Scientist: Which surface of the target does this minibinder cover?

Colleague: A patch made mostly of loops, where exposed leucines and an isoleucine lie among arginines. The target is a ricin B lectin domain-containing protein from Amanita thiersii Skay4041, or possibly one domain of it. Every structure and outcome here is computed, and none comes from an experiment.

Scientist: The target sequence is MSESLQSGHYFIYHGNDLVGRDRREDRSLLPKHIFNKTDDKEPQWTIEALHDGRYKLYARGSPTGVEKGHVVAFLINQARAEEWHITPIRGLKGEYEISSGSKAFWEVSEPGKHSMIKAVPSTGRPEKETIPNPRFIFKIVAVPVGHEE

The starting binder, our first incumbent, is MREEFLKLLKKYLPKDIVVIDPYGNTKLFTPSDLEKILREYSNYGEFEYDKKYDTLVAYLKEDGENQ

A model of the two together, with the target as the first chain:
């Protein structure tokens, strides 16, 4: 009920680390990686809720999808972007798994470190699920009113 | 710089236009969006044509600089 996200602006965290595009990027139009512990101090995301309950996630205005096993933002060729499922974690308020079908779950492979966010298939996830795996858990927090630009 | 933007559009006839603000926010447009682009953005700083992607990139300046 109150766990579905509305369209708006958000920060995404893994633990206490911010997730997003790095501030330092080359000036090419190639897809840009999404990092855990990004060097951007305020990596705002735009989240667009779709009619079917899925979401588009924009990193600095570019919609995200998958390239070669990683989550990336597409500056061009944006039809490649994914429509993500954002699934609440039972018992963990404000925390979610982010995925596209069974093929692409967001994963932090090196918690606490600057690292590219992976997009891993469900078959690459641990089979024992009595405790949620923190590598796949993201906190999504609305940007406070008056902080937006 | 608006005139330079229009000159480069006529010169390159790009498939796409990308606008990048000083904070790195990016927005993808096509040439059919030209009137929308000109209404939304006014402080153009520099331009770059990317031949590989047939895309004209417009970099905006900080607000309140040069008019």
């Amino acid at each position: 009920m109150s766990e579905s996200l509305q369209s708006g602006h958000y920060f995404i965290y893994h633990g206490n680390d911010l997730v997003g595009r790095d501030r330092r990027e080359d000036r090419s139009l190639l897809p840009k990686h999404i990092f855990n512990k990004t060097d951007d101090k305020e990596p705002q995301w735009t989240i667009e809720a779709l009619h079917d309950g899925r979401y588009k996630l924009y990193a600095r205005g570019s919609p995200t999808g998958v390239e070669k096993g990683h989550v990336v933002a597409f500056l061009i060729n944006q039809a490649r972007a994914e429509e993500w499922h954002i699934t609440p974690i039972r018992g963990l308020k404000g925390e979610y798994e982010i995925s596209s079908g069974s093929k692409a779950f967001w994963e932090v492979s090196e918690p606490g470190k600057h690292s590219m966010i992976k997009a891993v298939p469900s078959t690459g996830r641990p089979e024992k699920e009595t405790i949620p795996n923190p590598r796949f858990i993201f906190k999504i927090v609305a940007v406070p009113v008056g902080h937006e630009e | 710089m608006r005139e330079e933007f229009l000159k480069l559009l006529k010169k390159y006839l790009p498939k796409d236009i990308v606008v990048i603000d000083p904070y790195g926010n990016t927005k993808l447009f096509t040439p059919s969006d030209l009137e929308k682009i000109l209404r939304e953005y006014s402080n153009y700083g520099e331009f770059e044509y990317d031949k590989k992607y047939d895309t004209l990139v417009a970099y905006l300046k900080e607000d309140g600089e040069n008019q």

Each step mutates the incumbent, the best design so far, and is compared with it. First is L28I, in the binder's second strand, where the leucine rests against target I76 and Q78.

Colleague: The calculation strongly disfavors it, and gives no reliable placement of the binder. Isoleucine branches closer to the backbone, so this spot may depend on leucine's particular shape.

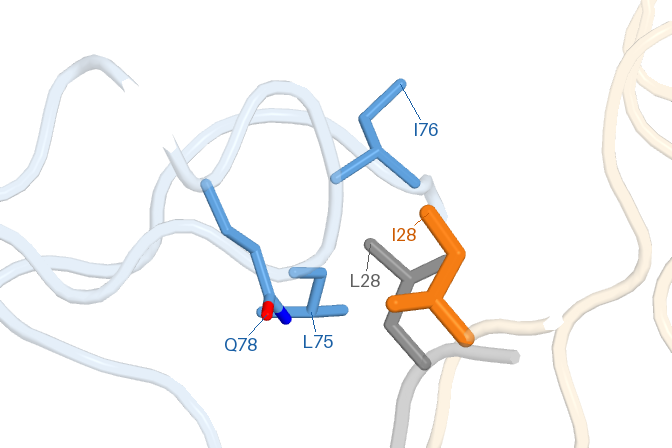
L28I near target L75, I76 and Q78, with the old side chain gray, the new one orange and target residues blue. The close-ups each come from a single predicted structure, whose polar contacts are dashed; some don't hold up in repeat predictions, and the text doesn't count them.

Scientist: What about V18H, in the first strand? The valine only grazes target L29, L75 and I76.

Colleague: It is expected to reduce affinity. The histidine lies against L29 and L75, but binder T26 loses its contact with L75. A polar ring may be a poor partner for these greasy side chains.

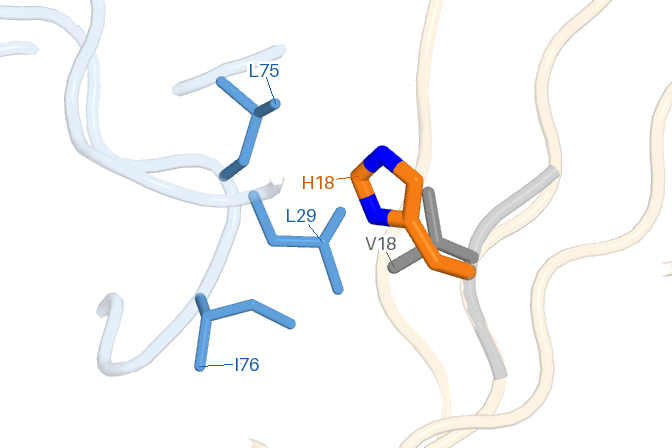
V18H with target L29, L75 and I76.

Scientist: And Y23I? That loop tyrosine just brushes target R23 and R60.

Colleague: Predicted affinity is about the same, so the incumbent stays. Isoleucine skims the same arginines, which suggests that the ring contributes little.

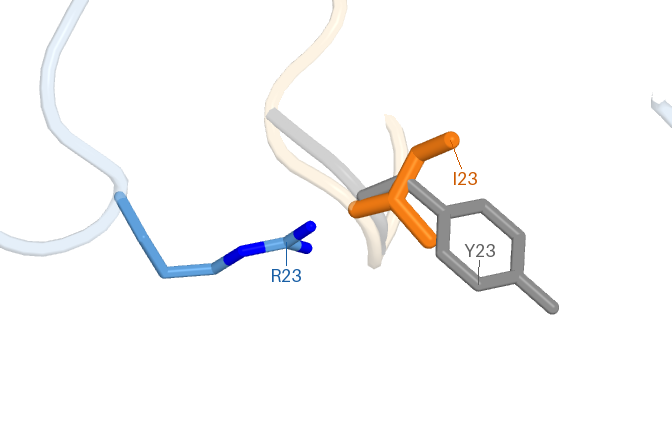
Y23I beside target R23.

Scientist: In the third strand, D50 sits against target L29. How does D50T fare?

Colleague: That variant is predicted to bind more weakly. Threonine hardly reaches L29, and binder Y53 loses touch with target L30. The aspartate may help position the loop carrying Y53.

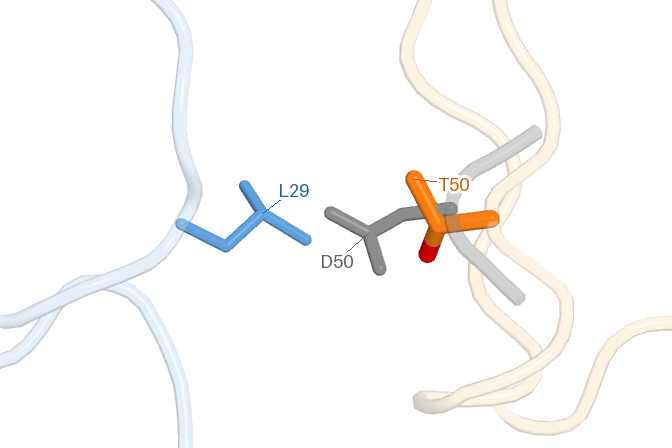
D50T beside target L29.

Scientist: Suppose the same aspartate next to L29 is replaced through D50H.

Colleague: This is also expected to hurt. Histidine keeps the L29 contact, yet Y53 again comes away from L30. Touching L29 is apparently not enough, which fits a supporting role for aspartate.

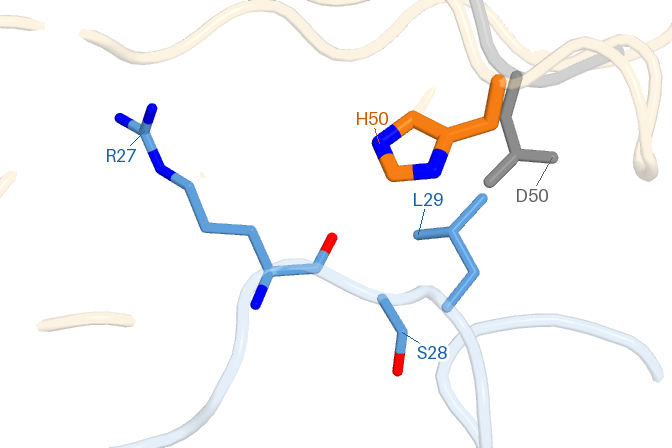
D50H with target R27, S28 and L29.

Scientist: Take N25W, in the second strand. The asparagine leans on target R60.

Colleague: It is expected to enhance affinity, and becomes the incumbent. Tryptophan keeps R60 and extends to target Q44 and G61. Its broad ring probably gives the long arginine side chain more surface to lie against.

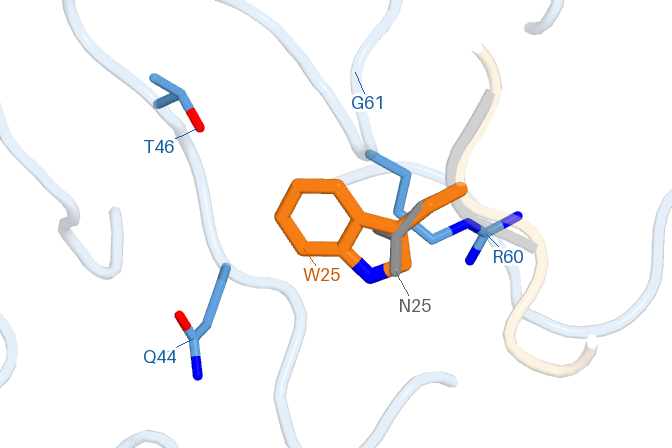
N25W with target Q44, T46, R60 and G61.

Scientist: With W25 in place, binder V18 rests on target L29. What does V18I do?

Colleague: The calculation shows no real preference, so valine stays. Isoleucine reaches L75 and I76 as well as L29, while binder Y53 loses target L30. The gain and loss may cancel.

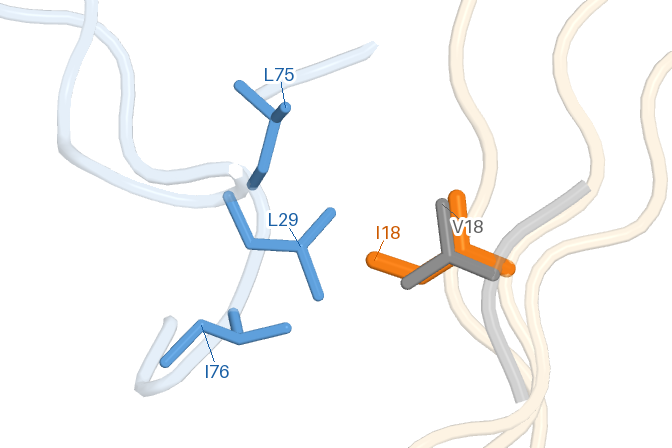
V18I with target L29, L75 and I76.

Scientist: Now T26R, in the second strand. The threonine makes a backbone-to-backbone hydrogen bond with target R60, also hydrogen bonds to that residue's backbone and to S62, and touches L75.

Colleague: A large loss of affinity is predicted, with no dependable binding arrangement. The chains approach closely here, so arginine is probably too long. It would also bring positive charge near R60.

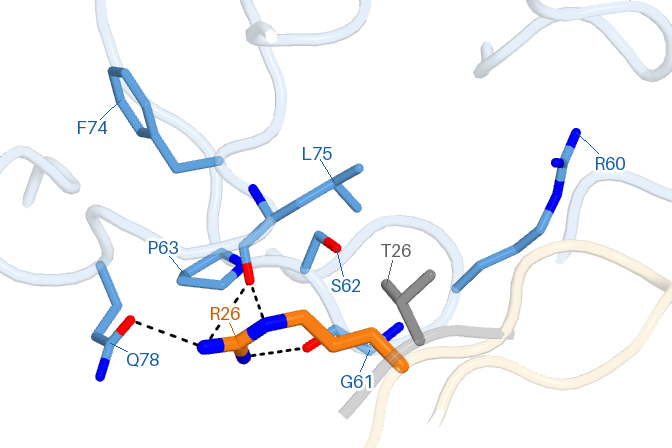
T26R with target R60, G61, S62, L75 and nearby residues.

Scientist: Binder Y53 spreads over target L29, L30 and I76. How about Y53R?

Colleague: The calculation disfavors it. Arginine still meets L29 and I76 but misses L30. A flexible, charged chain likely covers this hydrophobic patch less well than an aromatic ring.

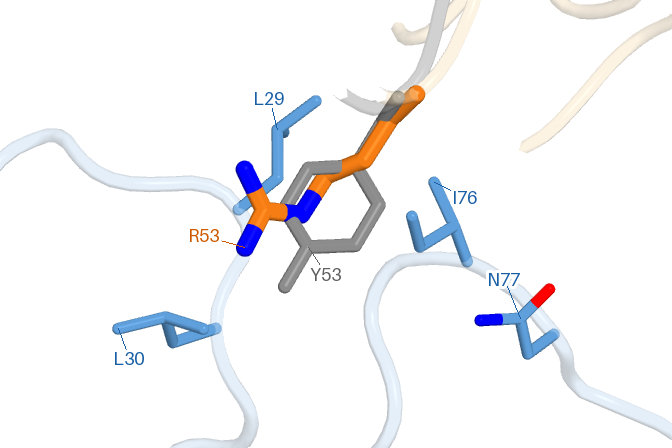
Y53R with target L29, L30, I76 and N77.

Scientist: Nearby, in the fourth strand, T55 also contacts target L29. What happens with T55W?

Colleague: It is predicted to bind far more weakly, and the binder's position becomes uncertain. Binder D50, Y53 and V57 already surround L29, so there is probably no room for tryptophan.

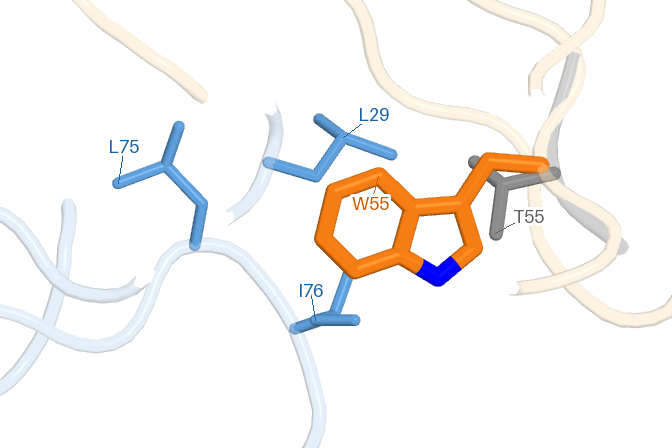
T55W laid onto the earlier design's pose, with target L29, L75 and I76.

Scientist: E46, in the third strand, forms a salt bridge with target R27. And E46G?

Colleague: Affinity is expected to fall. Glycine makes no lasting contact with the target, and binder Y53 loses L30. The missing reach toward R27 could be responsible, but so could a looser strand, since glycine suits sheets poorly.

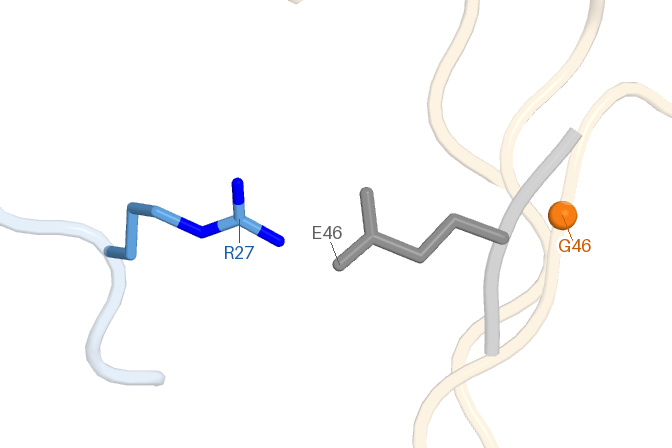
E46G beside target R27.

Scientist: Consider T26S, at the threonine that hydrogen bonds to target R60 and S62 and touches L75.

Colleague: The calculation favors it, and serine joins W25 in the incumbent. The backbone-to-backbone bond with R60 and the bond to S62 remain. The other bond to R60 and the L75 contact go, and binder W25 leaves target G61. Those losses don't explain a gain, though a smaller side chain may settle more easily into a tight spot.

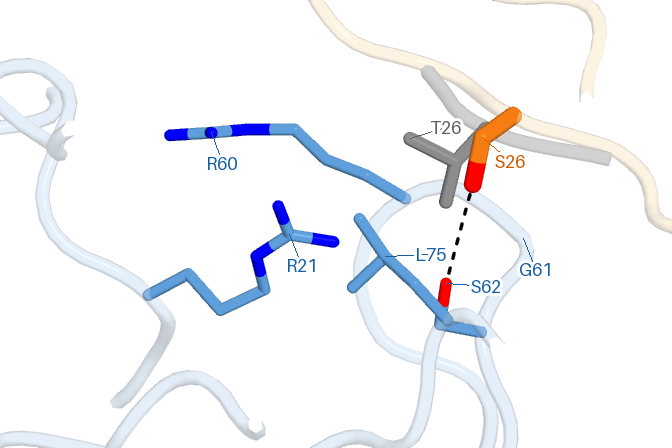
T26S with target R21, R60, G61, S62 and L75.

Scientist: In this incumbent, V18 only skims target L29, L75 and I76. What does V18I do here?

Colleague: This time it is expected to help, and it is carried forward. Isoleucine makes firmer contact with L29 and L75. Perhaps it fills space beside L75 that opened when position 26 lost its methyl group. The same mutation can fare differently once another position changes.

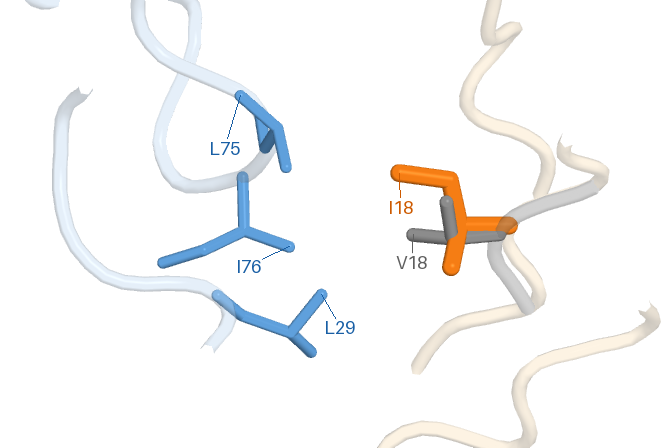
V18I in the S26 background, with target L29, L75 and I76.

Scientist: What of E48Q, in the third strand? The glutamate formed a salt bridge with target R27 at the start, but now only brushes it.

Colleague: Predicted binding is essentially unchanged, and glutamate stays. Glutamine is just as loosely in touch with R27, so this charge seems to matter little.

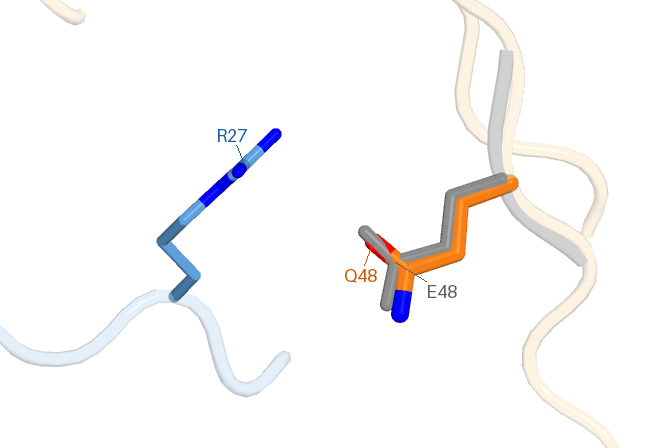
E48Q beside target R27.

Scientist: Binder L28 still rests against target I76 and Q78. How does L28F compare?

Colleague: It is expected to reduce affinity sharply. Phenylalanine touches the same residues, so the contacts alone don't account for it. Taken with L28I, it suggests a site that needs leucine's shape as well as its greasiness.

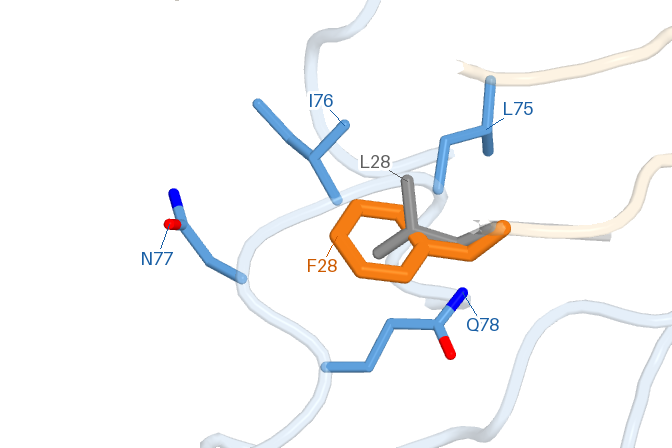
L28F with target L75, I76, N77 and Q78.

Scientist: And E46Q, at the glutamate that has the salt bridge to target R27?

Colleague: The calculation rates it about level with the incumbent, which keeps E46. Glutamine only grazes R27, so the salt bridge looks dispensable. The predicted cost of glycine may therefore have come from removing the side chain and loosening the strand.

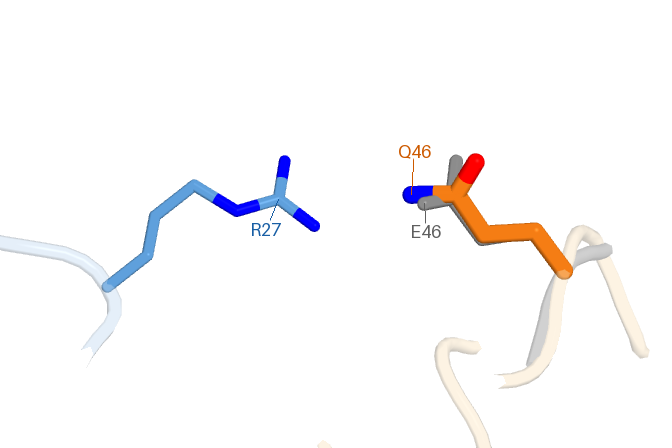
E46Q beside target R27.

Scientist: S26 pairs its backbone with that of target R60 and hydrogen bonds to S62. What about S26Y?

Colleague: That is expected to hurt badly, and no convincing complex emerges. Like arginine, tyrosine is probably too bulky to let the backbones meet.

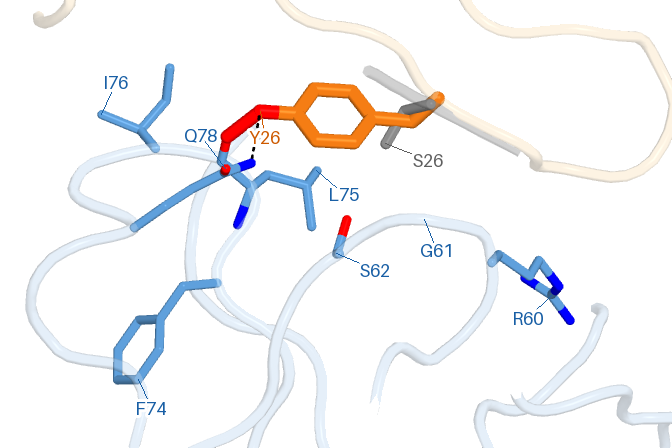
S26Y with target R60, G61, S62, L75 and nearby residues.

Scientist: Then D16N, in the first strand. The aspartate has no consistent contact with the target.

Colleague: The variant is predicted to bind more tightly, and takes over as the incumbent. Asparagine just brushes target I76, which is too little to explain the gain. Removing a charge near a hydrophobic surface may contribute.

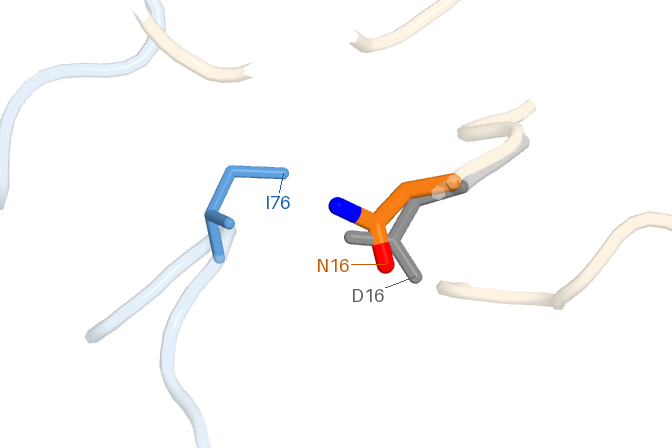
D16N beside target I76.

Scientist: Which design is best overall?

Colleague: The one combining D16N, V18I, N25W and T26S. It is predicted to bind far more tightly than the start, and its interface is modelled with confidence. Its sequence is MREEFLKLLKKYLPKNIIVIDPYGWSKLFTPSDLEKILREYSNYGEFEYDKKYDTLVAYLKEDGENQ

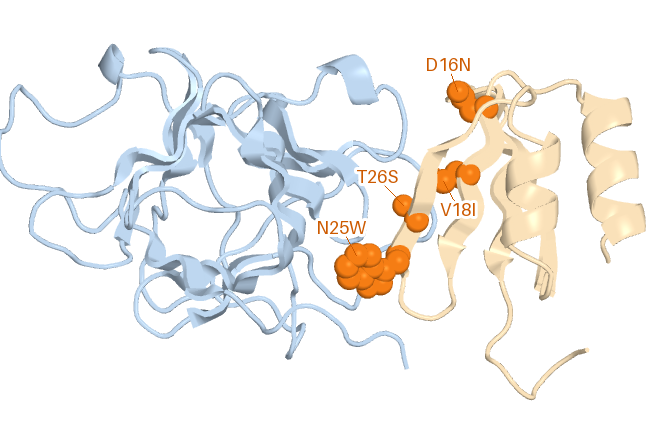
The final complex, with the target pale blue, the binder pale orange and side chains that differ from the start as orange spheres.

Scientist: So what does this target want from a binder?

Colleague: The predictions favor a close backbone pairing with target R60, made by a small residue at binder position 26 whose hydroxyl can bond to target S62. Serine does best among those tried. Beside it, the broad ring of W25 lies against R60.

The hydrophobic patch calls for well-fitted shapes: binder L28 against target I76 and Q78, I18 against L75 when serine occupies 26, and aromatic Y53 across L29, L30 and I76. Binder D50, T55 and V57 complete the surround of L29, with aspartate preferred at 50. Binder E46 and Y59 meet target R27, although glutamine serves about as well as glutamate at 46 or 48. At the edge, the calculation prefers neutral asparagine to aspartate at 16.

The predictions argue against bulk at 26 or 55, isoleucine or phenylalanine at 28, histidine at 18, threonine or histidine at 50, arginine at 53 and glycine at 46.